Student: The target is a nuclear transport factor 2 family protein from Micromonospora: MTTENKNIVQRALAGLIETGDVDTVAAFLSDDFLHHRSDSTTSTKVEWLAAVQAALGPTAGMQVEILHLLADTDHVVVHSRRRLPEAGPEIVVVDVLRIADGLISEVWEIIEPVAQAAANRAWWEPDQQSKTETRVRW

The starting binder is a 117-residue nanobody: EVQLVESGGGLVQPGGSLTLSCAASGFTFSFYVMAWYRQAPGKKRELVAYIRPSGSTKYMKSVKGRFTISRDNAKNSVYLQMNSLRAEDTAVYYCAAHLTNYYLSYWGQGTLVTVSS

Predicted complex (target, then binder):
Amino acid sequence: MTTENKNIVQRALAGLIETGDVDTVAAFLSDDFLHHRSDSTTSTKVEWLAAVQAALGPTAGMQVEILHLLADTDHVVVHSRRRLPEAGPEIVVVDVLRIADGLISEVWEIIEPVAQAAANRAWWEPDQQSKTETRVRW
Amino acid sequence: EVQLVESGGGLVQPGGSLTLSCAASGFTFSFYVMAWYRQAPGKKRELVAYIRPSGSTKYMKSVKGRFTISRDNAKNSVYLQMNSLRAEDTAVYYCAAHLTNYYLSYWGQGTLVTVSS
């Protein structure tokens, strides 16, 4: 069950990356598929596939490094880093995917731009002491 | 809230020039591949050009050498300089932003370019 669900998700992602063909990923989605974007909006299967299709050219050659792949009975979590082949910024993505009847029925997406990591540090780091400047004269 | 606002469209004679601008807000502009698309009446929307965060660009064949895409990350803006315009360049031009997760894309409302005598 959990291994099977992980495999479904890995094949869906790998198929899209390797072929650049939305039809390969479409075969893994239920008819009522719903995608929750990181901005809290939602997309239907048709809308999501259209968005992917438009992005294939501009993002061609995207590299995905899966850091963690986790599953329970009916959900899979993919934690990945993504970048284009040129020098440039990297993003971190967490996808939570619901599996129903062997198909991906729902996805929640969390995206963290790596360049904004410094701006987010206050959220997870304790307050830092003020630095002290000392001058010694001889 | 995410916004992409195009400007600079209008009526121009064949051989003329226009500069399209797209001002972005509500997202980390420097991470996105910025692109221009166009759609003529009764035609499919087509990719005109894109510019990656690295500065790497690509153009559709029919506009290469005539159009130049550029970006200004400090102003959160992308531009399309269109020279030697032809009647077949008449279309609504859309600004778009694509992130490297395929799914997260933003679109402007479009700006009309008409190339006519």

Where do they meet?

Tutor: The nanobody's CDR3 loop lies between target helix residues such as W48 and V52 and strand residues such as I91 and E109. CDR2 meets the target loops bearing P58 and E86, and CDR1 lies by target P89 and P113. All structures and binding outcomes here are predictions, with no experiment behind them. Numbering is sequential along each chain, with no antibody scheme, and every swap is in the nanobody. Each mutant is built on, and compared with, the best design so far, called the template.

Student: In CDR1, F31 rests against target P89, I91, P113 and A115, and V33 against target P58. What do F31D and V33A do to the interaction?

Tutor: They loosen the predicted interaction greatly. D31 keeps only target P89, and A33 just grazes target P58 and L84. A short, charged side chain probably covers this nonpolar patch poorly, though either swap could be responsible.

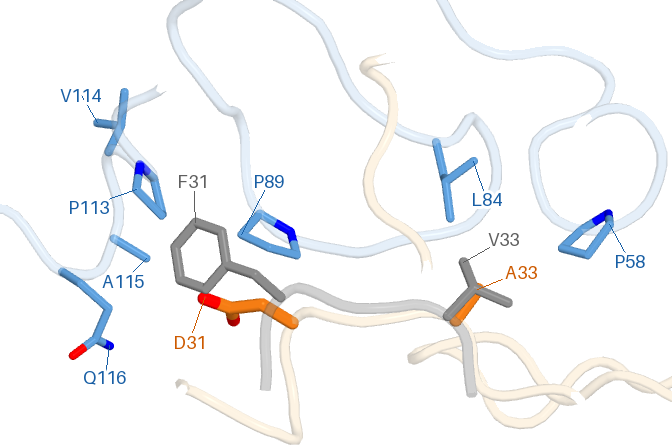
F31D and V33A near target P58, P89 and P113, with old side chains gray, new ones orange and target residues blue. Only one of the repeated predictions is pictured each time, with dashes for its possible hydrogen bonds; the text goes by what most predictions agree on, which may be fewer bonds.

Student: R52 in CDR2 hydrogen-bonds to the backbone of target P58 and A60, touches L84 and forms a salt bridge with E86. The backbone of S105 in CDR3 hydrogen-bonds to target R37. Is R52F with S105I better, worse or a tie?

Tutor: Far worse, as predicted. The mutant has no reliable placement on the target, so its contacts are unknown. Phenylalanine cannot supply arginine's charge or hydrogen bonds, a plausible cause that this pair does not isolate.

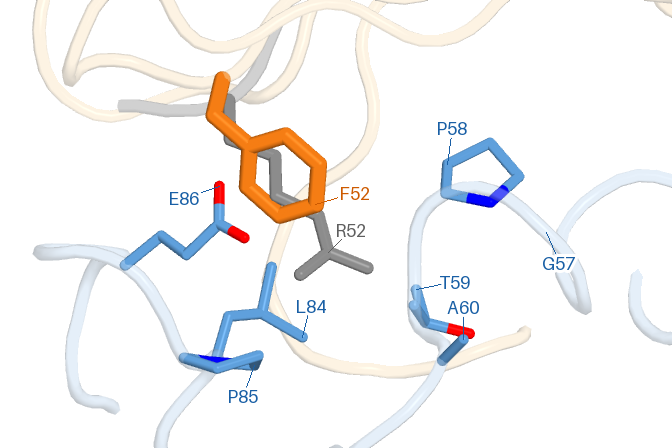
R52F with target P58, A60, L84 and E86.

Student: In CDR3, H98 lies against target A54, A55 and P58, while N101 hydrogen-bonds to target E109. How does a mutant with H98W and N101V fare?

Tutor: It is predicted to fare much worse. W98 keeps the same neighbours, and V101 trades the hydrogen bond for contact with target I91 and I111. The nanobody's F31 and R52 also lose some contacts. The missing bond, the added bulk or both may disturb the fit.

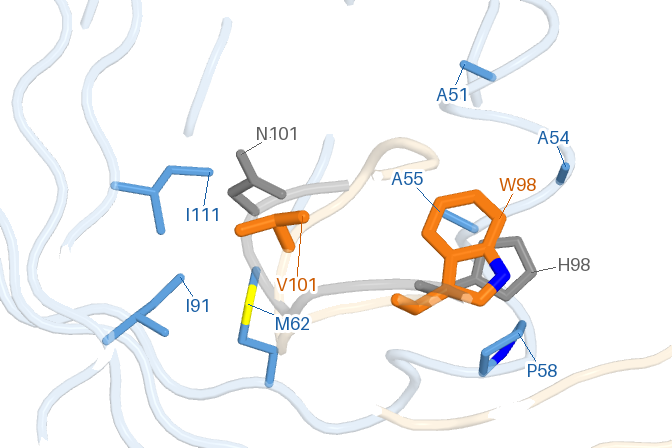
H98W and N101V with target A54, A55, P58, I91 and I111.

Student: Y102 in CDR3 sits among target L16, V52, L56 and M62. What happens to binding with Y102K?

Tutor: Predicted binding gets much weaker. K102 forms salt bridges with target D95 and E109, but it leaves the hydrophobic cluster and comes close to the positive target R82. The new ion pairs apparently cannot make up for the lost ring packing and the nearby like charge.

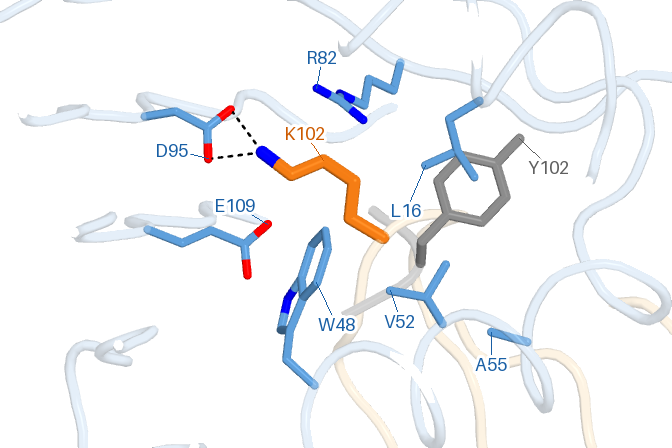
Y102K with target L16, V52, R82, D95 and E109.

Student: Y106 in CDR3 only brushes target R37 and D39. What does Y106F do?

Tutor: It loosens the modelled interaction. F106, which lacks the hydroxyl, makes no consistent contact with the target. Such faint contacts do not really explain the decline.

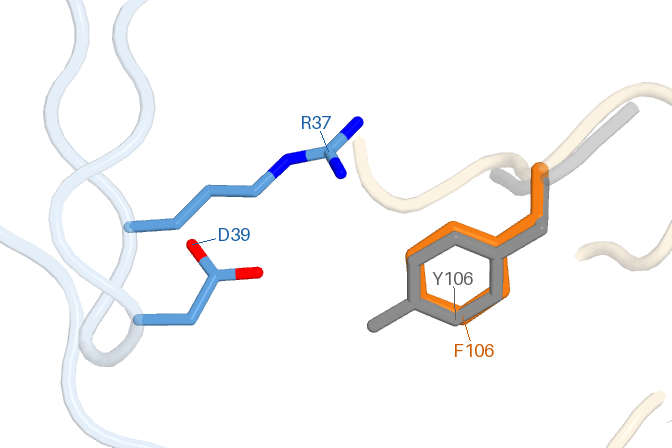
Y106F with target R37 and D39.

Student: S56 in CDR2 grazes target E86, and T100 in CDR3 touches target M62 and L84. How would you tag S56K with T100F: better, worse or tie?

Tutor: Better, by prediction, so both swaps enter the template. K56 forms a salt bridge with target E86. F100 keeps the threonine's partners and adds target T59, R82, R83, P89, E90 and I91. The ring seems to fill spare room while the lysine complements an acidic loop, but this mutant alone cannot divide the credit.

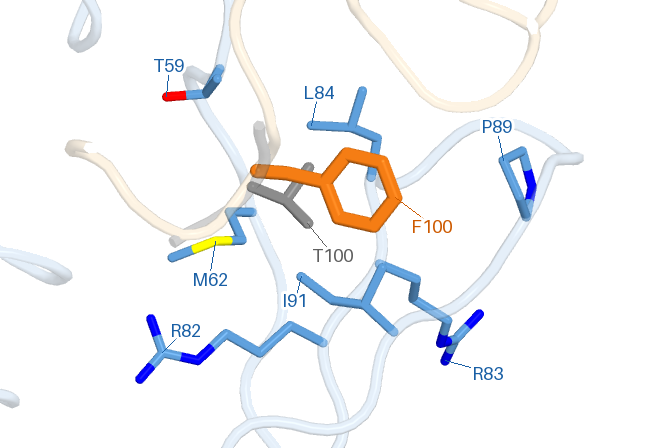
T100F with target T59, M62, R82, L84, P89 and I91.

Student: R52 still bonds to the target's loop backbone and E86, and H98 still meets target A54, A55 and P58. How does R52I with H98Y fare against the new template?

Tutor: It fares far worse in the prediction, and the nanobody shifts on the target. I52 touches only target P58, while Y98 finds no lasting partner. Losing arginine's polar bonds may let the binder slide, although the larger ring at 98 could contribute.

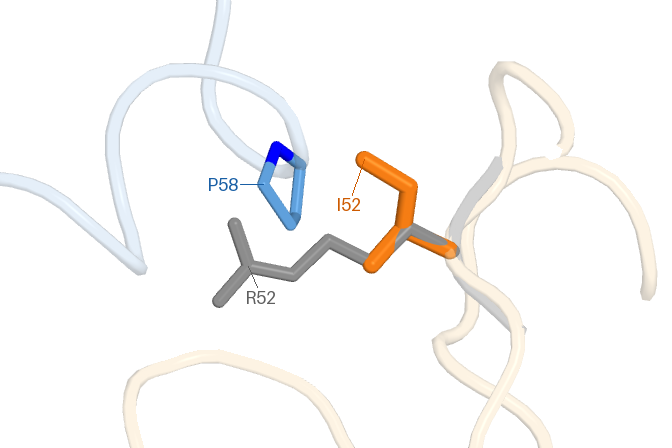
R52I near target P58, with the old binder laid onto the new pose.

Student: Y103 in CDR3 contacts target H35, W48 and V52 and hydrogen-bonds to E109. S105 has its backbone bond to target R37. What happens with Y103L and S105I?

Tutor: Binding is expected to weaken. L103 still touches target H35, W48 and E109, but loses the hydrogen bond and target V52. I105 keeps the backbone bond and adds target A51. That makes the loss of tyrosine the likelier cause, without proving it.

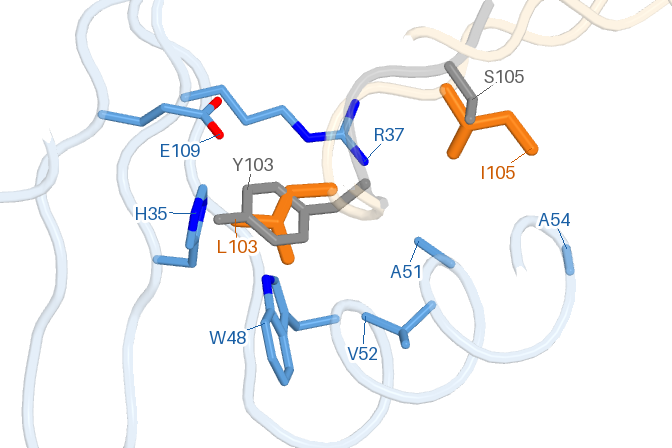
Y103L and S105I with target H35, R37, W48, A51 and E109.

Student: In this template, Y102 touches target L16, I17, V52, L56 and M62. What does Y102F do to the interaction?

Tutor: It tightens the predicted interaction, and F102 joins the template. The ring keeps target L16, I17 and M62, gives up V52 and L56, and reaches L13. This greasy pocket probably prefers a ring with no hydroxyl to bury, which also fits the poor result with lysine.

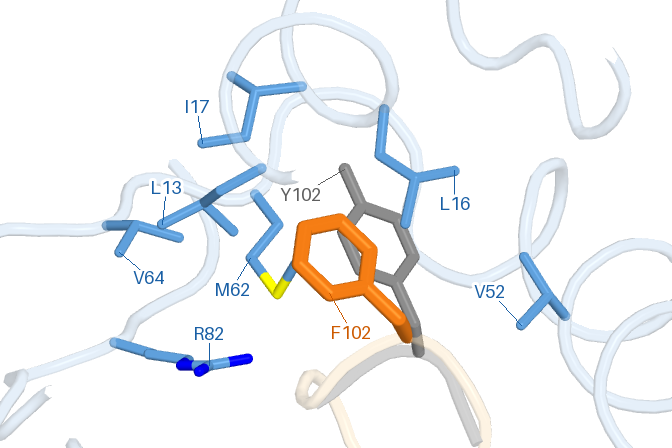
Y102F with target L13, L16, I17 and M62.

Student: What about R52F alone, replacing the arginine that holds target P58, A60, L84 and E86? Better, worse or tie?

Tutor: Much worse, with no dependable bound arrangement predicted. This time the effect belongs to a single swap. The nanobody's K56 is still available to pair with target E86, yet does not compensate, suggesting that arginine's reach and backbone hydrogen bonds matter beyond charge alone.

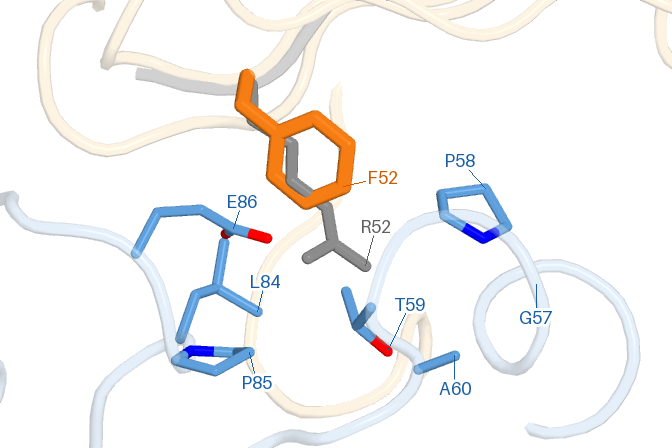
R52F near target P58, A60 and E86, with the mutant laid onto the earlier design's pose.

Student: H98 leans on target A54, A55 and P58. How does the H98N mutant fare?

Tutor: About equally in the prediction, so the template keeps histidine. N98 only skims target A55 and T59, while the nanobody's F102 and Y103 gain contacts and F100 loses one. Either histidine's packing contributes little, or small adjustments along CDR3 offset its loss.

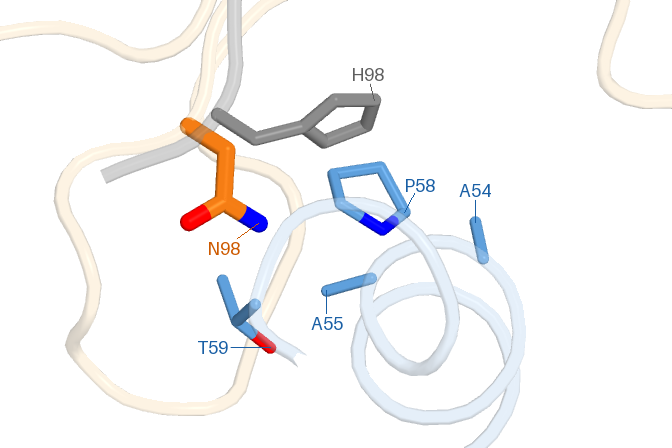
H98N with target A54, A55, P58 and T59.

Student: F31 covers target P89, I91 and P113, and P53 in CDR2 also touches target P89. What happens if we go with F31T and P53V?

Tutor: Computed binding gets weaker. Both new residues touch target P89, but T31 misses I91 and P113. As with aspartate, a small residue at 31 seems to leave the patch undercovered. Removing proline may also make CDR2 less rigid.

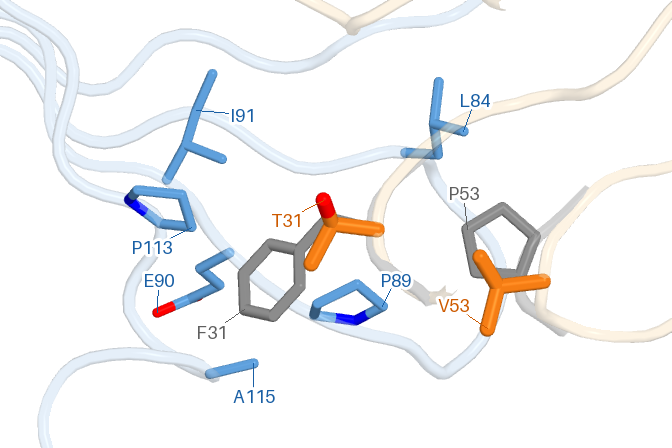
F31T and P53V with target P89, I91 and P113.

Student: F100 occupies the pocket that includes target M62, R82, L84 and I91, and N101 bonds to target E109. What do F100D and N101L do?

Tutor: They loosen the modelled interaction. D100 forms a salt bridge with target R82, but loses most of the ring's contacts and sits near the negative E109. L101 meets target L16 and L56 in place of making a hydrogen bond. Again, a new ion pair seems a poor exchange for packing, though the two swaps cannot be separated.

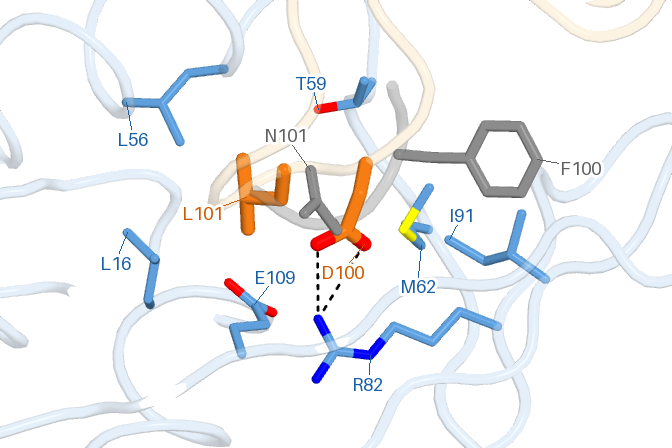
F100D and N101L with target L16, L56, R82, I91 and E109.

Student: Y50 in CDR2 rests on target P58. Is Y50W better, worse or a tie?

Tutor: A predicted tie, and Y50 stays. W50 rests on the same proline. One aromatic face appears to serve about as well as the other, and the larger ring finds no additional partner.

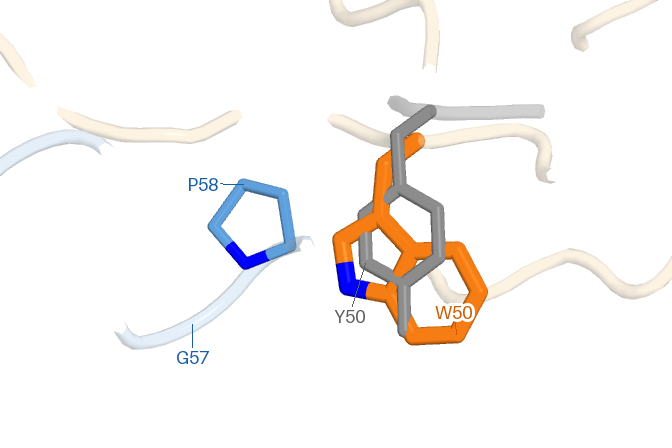
Y50W with target G57 and P58.

Student: R52 has its bonds to target P58, A60 and E86. Y103 now contacts target H35, R37 and W48 and bonds to E109. How does R52V with Y103T fare?

Tutor: Far worse, by prediction. No trustworthy complex emerges, so there are no new contacts to describe. Both replacements are probably too short to reach the old partners, and valine has no polar group. Given the other swaps at 52, losing arginine might be enough.

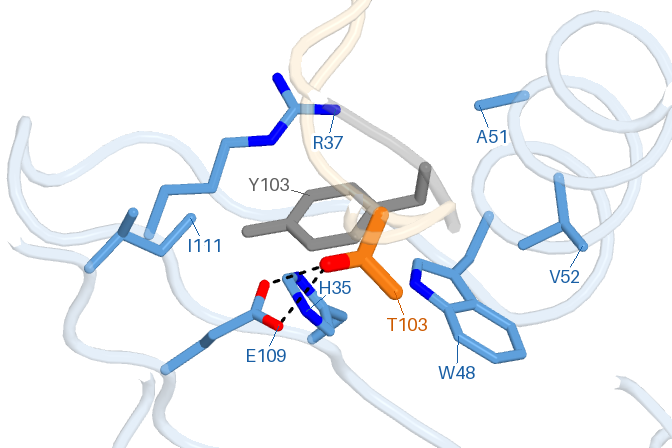
Y103T with target H35, R37, W48 and E109.

Student: What happens to binding with R52Y and F100D, which change that same arginine and the ring beside target M62, L84 and I91?

Tutor: It is predicted to get far weaker, and the nanobody's position is again uncertain. Tyrosine's hydroxyl presumably cannot replace a charged group that donates several hydrogen bonds, and aspartate would leave much of the ring's pocket empty.

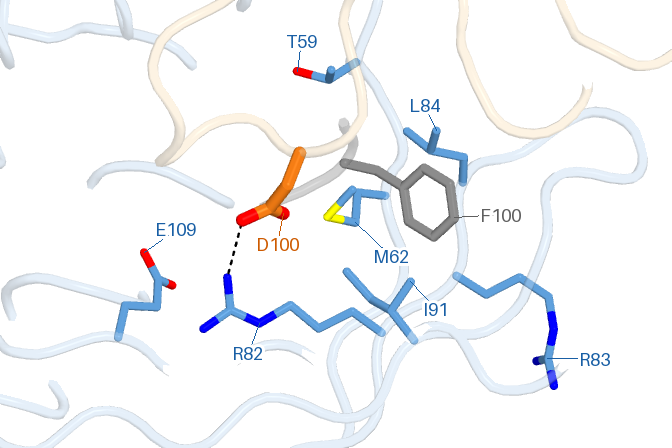
F100D with target M62, R82, L84, I91 and E109.

Student: F100 touches target T59, M62, R82 through L84, and P89 through I91. What does restoring threonine with F100T do?

Tutor: It loosens the predicted interaction. T100 reaches only target M62 and L84, and the nanobody's F102 loses target L13 while picking up V52 and L56. Because K56 stays in place, this mutant shows that F100 helps in its own right, probably by filling the pocket.

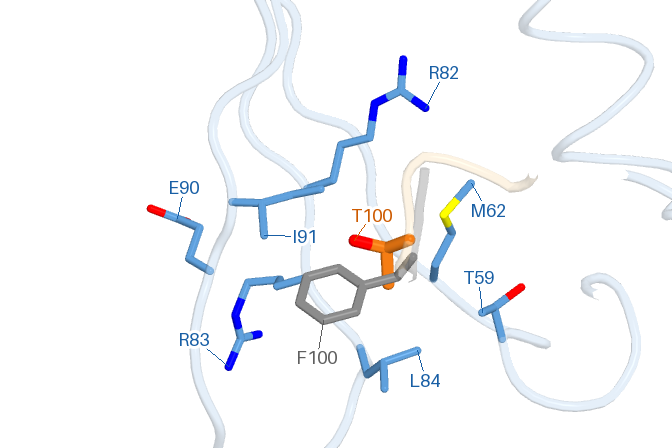
F100T with target T59, M62, R82, L84 and I91.

Student: Which design is best overall?

Tutor: The template carrying S56K, T100F and Y102F. It is predicted to bind better than the starting nanobody, and its interface is modelled with confidence. Its sequence is: EVQLVESGGGLVQPGGSLTLSCAASGFTFSFYVMAWYRQAPGKKRELVAYIRPSGKTKYMKSVKGRFTISRDNAKNSVYLQMNSLRAEDTAVYYCAAHLFNFYLSYWGQGTLVTVSS

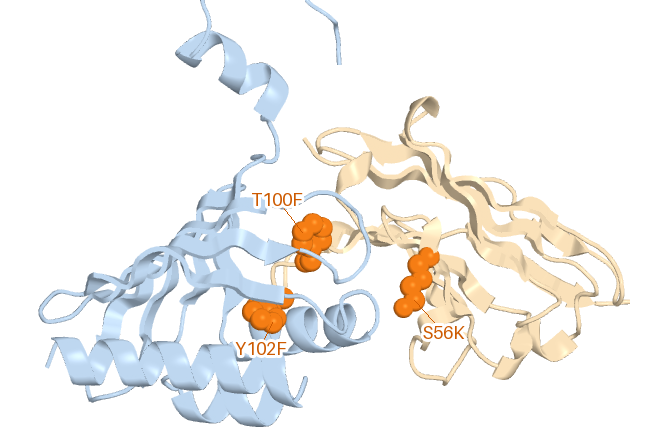
The whole final complex, with the target pale blue, the binder pale orange and the side chains that differ from the start as orange spheres.

Student: So what does this target want from a binder?

Tutor: The predictions favor arginine at nanobody position 52, bonded to the target's P58 and A60 backbone and to E86. Every mutant that replaces it does far worse. They also favor phenylalanine at 100, in the pocket by target M62, L84 and I91, and at 102, against target L13, L16 and I17. Single swaps support all three choices.

Paired swaps give more tentative support to a large nonpolar ring at nanobody position 31, and to N101 and Y103 as hydrogen-bond partners for target E109. Lysine at 56 suits target E86, though its own contribution is never isolated. The nanobody tolerates tryptophan at 50 and asparagine at 98 without gain, while 106 prefers tyrosine to phenylalanine for unclear reasons.

What the predictions disfavor is replacing R52 with a hydrophobic or aromatic residue, shrinking the well-packed rings at 31, 100 and 103, or putting a charge into the pockets at 100 and 102, even where a salt bridge can form.